Scientist: The target is a bacterial ABM domain-containing protein: MALQDQPAYIIKMRAKPGLGDQLFELATAGMKKSGSSDRFIMAREDEDPDVLWNFEVFRSEEVKDAYENGPLADELRDEIIGLLAEPPMRIPVHPYSALPADPS

The starting minibinder is: IRPEFMTKKQVTALVEVYLNEIQKKLDEGNLAEARRLIDEMLGVIILAGNKELEAVARDAMREYLKSRMTYEEFARILVKALMKQVKRNGQ

Where do they meet?

Colleague: Mainly along the binder's second and third helices, which cover target Ile81, Pro87, Pro88 and Met89 and the charged residues around them. Every structure and binding verdict here comes from computation rather than measurement.

Scientist: Binder Phe74, in helix 4, rests on target Pro87. Before I order methionine in its place, does that hurt binding?

Colleague: Yes, predicted binding suffers, and no reliable pose emerges. A flexible chain may cover proline less well than an aromatic ring.

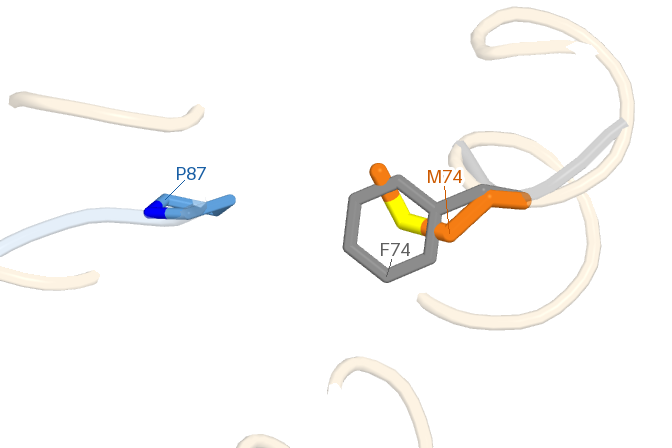
Methionine (new, orange) replaces binder Phe74 (old, gray) beside target Pro87 (blue). Here and below, any dashes link polar atoms that lie close in one sampled model; some don't hold up in repeat predictions, and the text doesn't count them.

Scientist: Binder Leu65, in helix 3, touches target Arg77, Ile81 and Pro88, and its backbone hydrogen-bonds to target Arg90. Does glutamate there gain affinity?

Colleague: No, predicted affinity is about unchanged, so the start remains the current lead. The binder sits differently and the glutamate has no stable contact, so this says little about its fit in the original site.

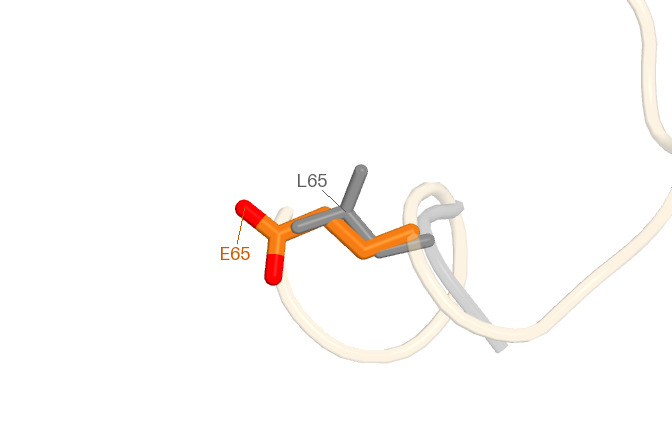
Glutamate replaces binder Leu65, with the old binder overlaid on the new pose.

Scientist: Binder Met61, in helix 3, lies against target Ile81 and Pro87. Is the binder improved by alanine there?

Colleague: It appears not; predicted binding worsens, with no dependable pose. Alanine is probably too short to span those nonpolar residues.

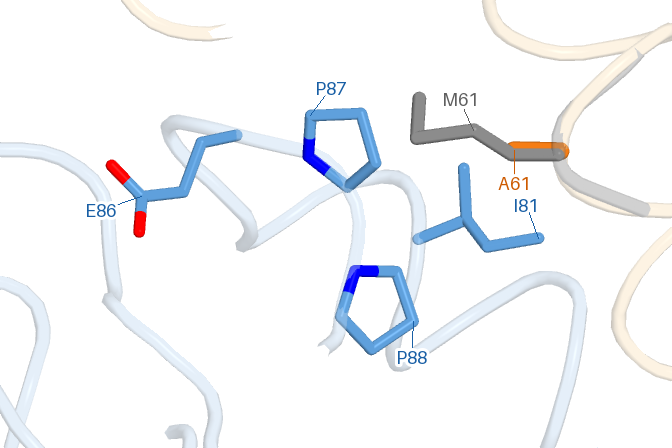
Alanine replaces binder Met61 near target Ile81 and Pro87.

Scientist: Binder loop residue Arg68 forms salt bridges with target Glu61 and Asp65, near the like charge of target Lys64. What is expected from tyrosine there?

Colleague: Probably diminished binding. The placement is uncertain, but losing the charge that pairs with both acids is a plausible cause.

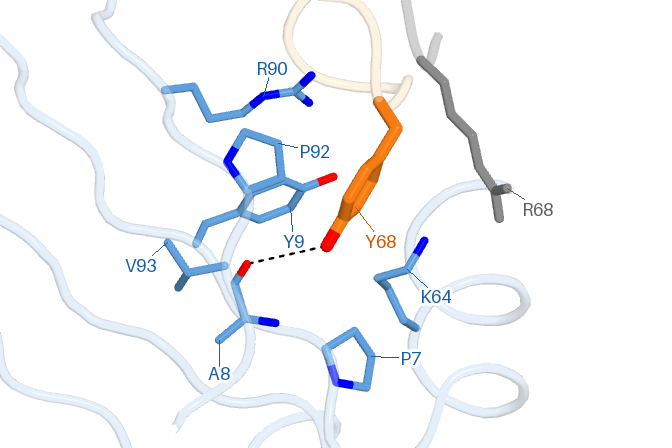
Tyrosine replaces binder Arg68 near target Tyr9, Lys64 and Arg90.

Scientist: Should I expect lysine in place of that salt-bridging Arg68 to boost binding?

Colleague: No, expect a decline, again without a trustworthy pose. Charge alone seems insufficient; arginine's reach and forked tip may let it engage both acids.

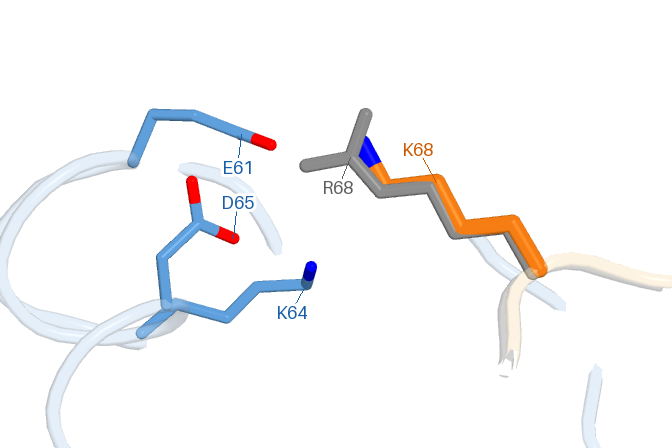
Lysine replaces binder Arg68 near target Glu61, Lys64 and Asp65.

Scientist: Binder Lys66, ending helix 3, leans on target Arg77. True or false: with leucine there, binding falls below the current lead's.

Colleague: True, it is predicted to bind less well. No clear pose emerges, and that lone contact doesn't explain why.

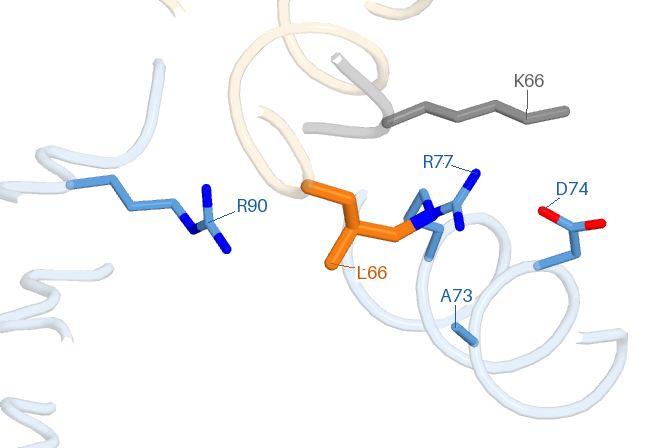
Leucine replaces binder Lys66 near target Asp74 and Arg77.

Scientist: Back to the contact with target Ile81 and Pro87: does tyrosine in place of binder Met61 hurt?

Colleague: Yes, modelled binding suffers, and the docking is unreliable. A rigid ring may fit poorly where methionine can bend.

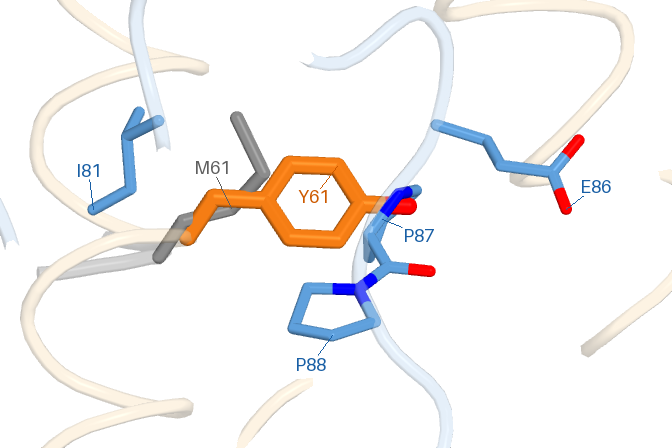
Tyrosine replaces binder Met61 near target Ile81 and Pro87.

Scientist: Binder Arg58, in helix 3, touches target Ile81. Is glutamine there a gain-of-affinity mutation?

Colleague: Yes, predicted affinity improves greatly, and this variant becomes the current lead. Glutamine only grazes target Lys16, Ile81 and Gly82, and binder Leu65 loses its contact with target Ile81. Packing doesn't explain the gain; removing a positive charge near target Lys16 might.

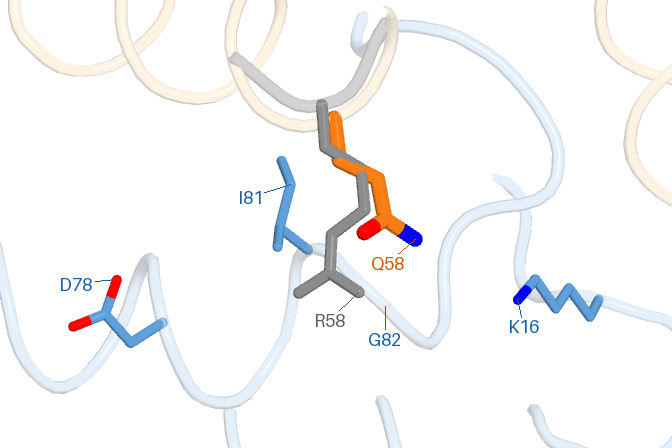
Glutamine replaces binder Arg58 near target Lys16, Ile81 and Gly82.

Scientist: Target Arg90 hydrogen-bonds to the backbone of binder Tyr64, in helix 3, and brushes binder Met69, in the loop. Is the current lead improved by glutamate in place of Tyr64 plus isoleucine in place of Met69?

Colleague: It appears not; predicted binding worsens sharply, leaving no credible pose. A backbone bond needs no particular side chain, so the cause is unclear, and neither mutation can be blamed alone.

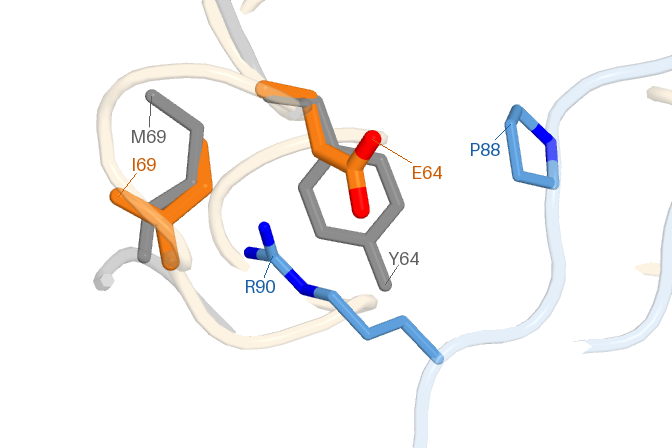
Glutamate and isoleucine replace binder Tyr64 and Met69 near target Pro88 and Arg90.

Scientist: Binder Met61 covers target Ile81 and Pro87, while binder Tyr64 makes that backbone bond. What is expected from tyrosine in place of Met61 with tryptophan in place of Tyr64?

Colleague: Probably much diminished binding, with the pose unresolved. Two larger side chains may crowd the interface, though the tyrosine is already unfavorable alone and tryptophan's share is unknown.

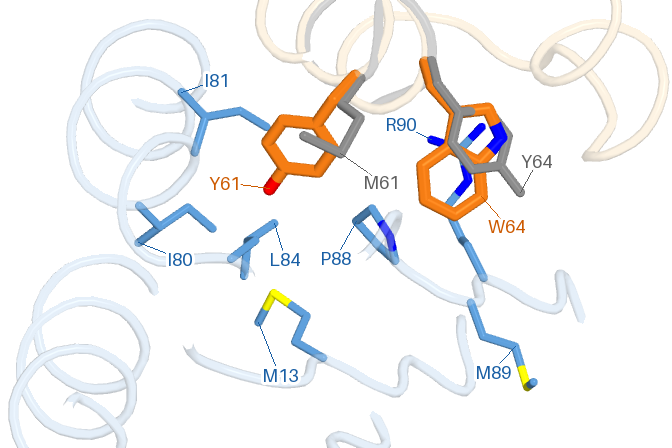
Tyrosine and tryptophan replace binder Met61 and Tyr64 near target Ile81, Pro88 and Arg90.

Scientist: Binder Glu54, in helix 3, salt-bridges target Lys16, and binder Leu65 meets target Arg77, Pro88 and Arg90. Should aspartate in place of Glu54 with valine in place of Leu65 boost binding?

Colleague: No, expect a steep decline. There is no reliable pose, but either shorter side chain might fail to reach its partners.

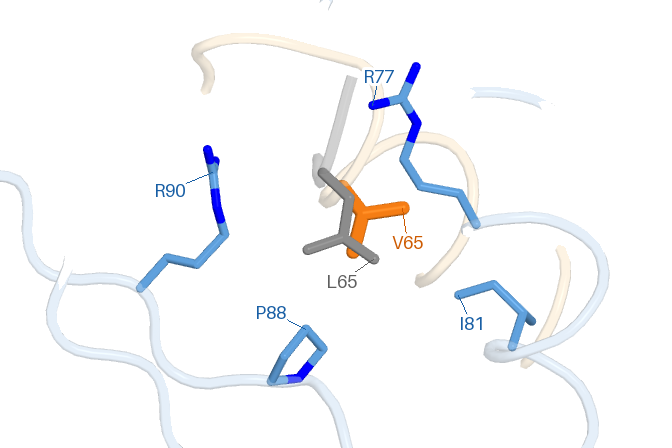
Valine replaces binder Leu65 near target Arg77, Ile81 and Pro88.

Scientist: Binder Leu42, in helix 2, lies on target Ala85, Glu86 and Pro87. True or false: glutamate there, plus glutamine in place of that same Leu65, weakens binding.

Colleague: True, predicted binding is far weaker. The binder shifts, and neither new residue holds a contact. Repulsion from target Glu86 or lost nonpolar packing could contribute.

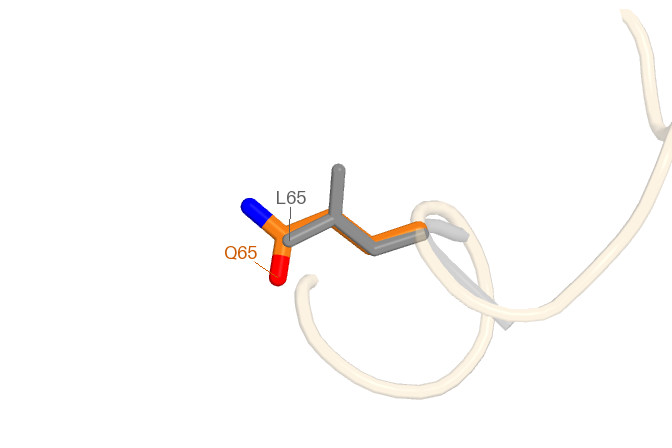
Glutamine replaces binder Leu65, with the old binder overlaid on the new pose.

Scientist: Before I order tyrosine alone in place of binder Leu65, which rests on target Arg77 and Pro88, does it hurt?

Colleague: Yes, computed binding suffers badly, with no convincing pose. The ring may be too bulky for leucine's space.

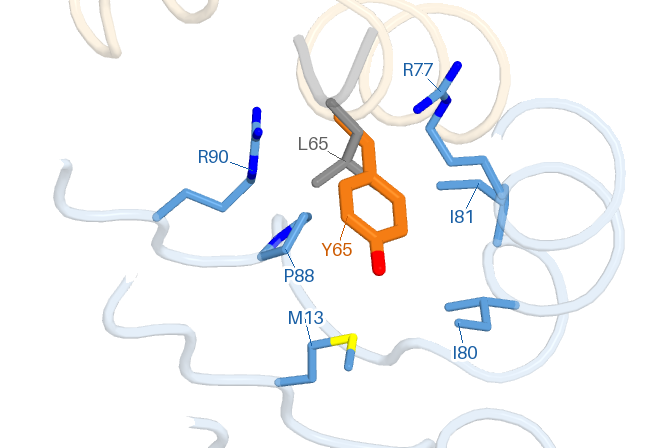
Tyrosine replaces binder Leu65 near target Arg77, Ile81 and Pro88.

Scientist: In helix 2, binder Asp39 presses against the like-charged target Glu86, and binder Leu42 spans target Ala85 to Pro87. Does asparagine in place of Asp39 with valine in place of Leu42 gain affinity?

Colleague: Yes, predicted affinity improves greatly, and both join the current lead. Asparagine touches and hydrogen-bonds to target Glu86, valine rests on target Glu86 and Pro87, and binder Leu65 regains target Ile81. Trading repulsion for a hydrogen bond plausibly helps, but no variant separates the two mutations.

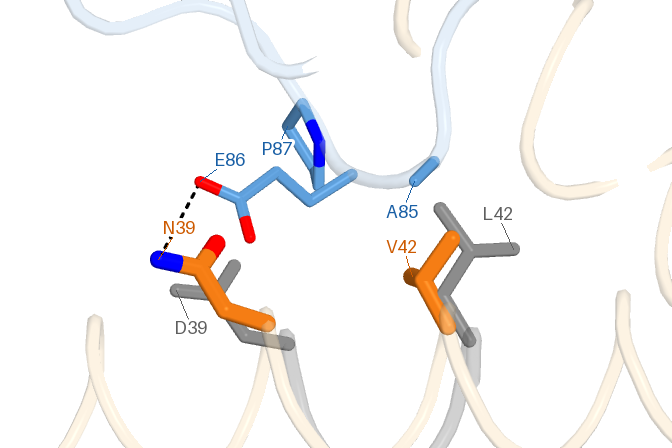
Asparagine and valine replace binder Asp39 and Leu42 near target Ala85, Glu86 and Pro87.

Scientist: Is this binder improved by glutamate in place of its Met61, which still covers target Ile81 and Pro87?

Colleague: It appears not; modelled binding is far worse. Glutamate touches target Pro87 and Pro88 but misses Ile81, and binder Val42 loses target Glu86. Burying a charge on this nonpolar patch is probably costly.

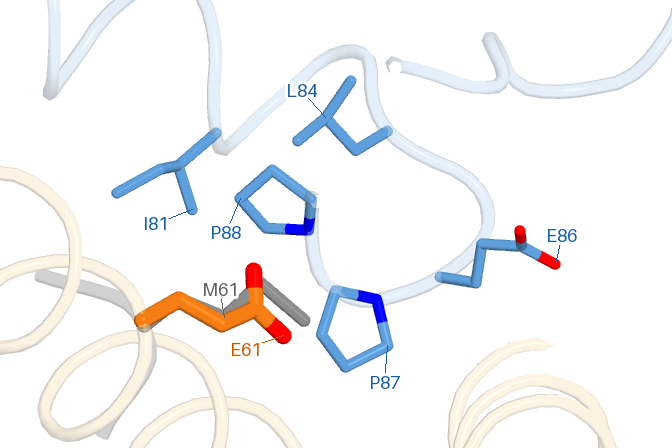
Glutamate replaces binder Met61 near target Ile81, Pro87 and Pro88.

Scientist: Binder Arg35, in helix 2, sits against target Met89. What is expected from valine there?

Colleague: Probably improved binding, so it is kept. Valine retains that contact, binder Tyr71 now also meets target Met89, and binder Tyr64 gains a hydrogen bond to the backbone of target Arg90. A compact nonpolar group may suit methionine and let neighbors settle closer.

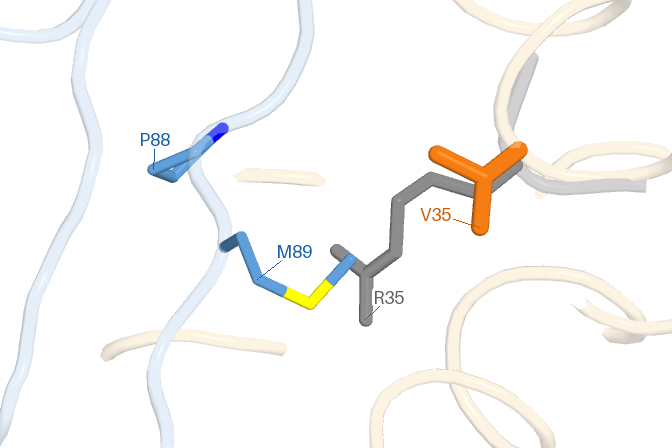
Valine replaces binder Arg35 near target Pro88 and Met89.

Scientist: Which variant is best overall?

Colleague: The one carrying Val35, Asn39, Val42 and Gln58. Its interface is confidently modelled, and its predicted binding is far better than the start's: IRPEFMTKKQVTALVEVYLNEIQKKLDEGNLAEAVRLINEMVGVIILAGNKELEAVAQDAMREYLKSRMTYEEFARILVKALMKQVKRNGQ

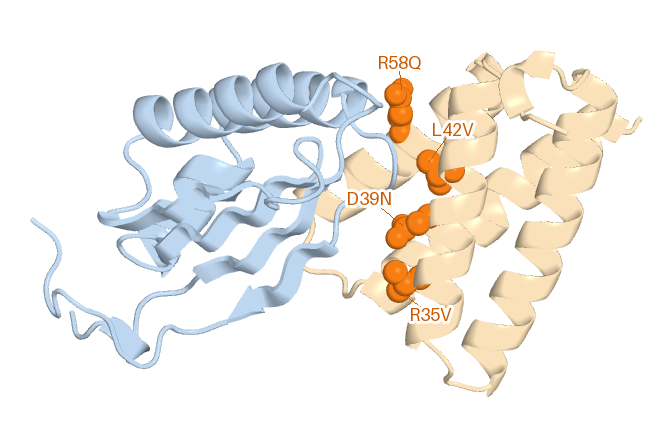
The final complex shows the target in pale blue and the binder in pale orange, with mutated side chains as orange spheres.

Scientist: So what does this target want from a binder?

Colleague: The predictions favor closely fitted nonpolar side chains at the center: binder Met61 and Leu65 over target Ile81 and Pro88, binder Ile38, Val42 and Phe74 on target Pro87, and binder Val35 on target Met89. At the rim, they favor neutral amides at binder positions 39 (judged together with Val42) and 58, lysine at 66, and arginine at 68 facing target Glu61 and Asp65. The best variant also keeps salt bridges from binder Glu54 and Arg62 to target Lys16 and Asp78, and backbone hydrogen bonds from binder Tyr64, Leu65 and Ser67 to target Arg90.

They disfavor a tiny, aromatic or acidic residue at binder position 61, tyrosine at 65, methionine at 74, and even lysine at 68. Like charges facing target Lys16 or Glu86 are probably best avoided too.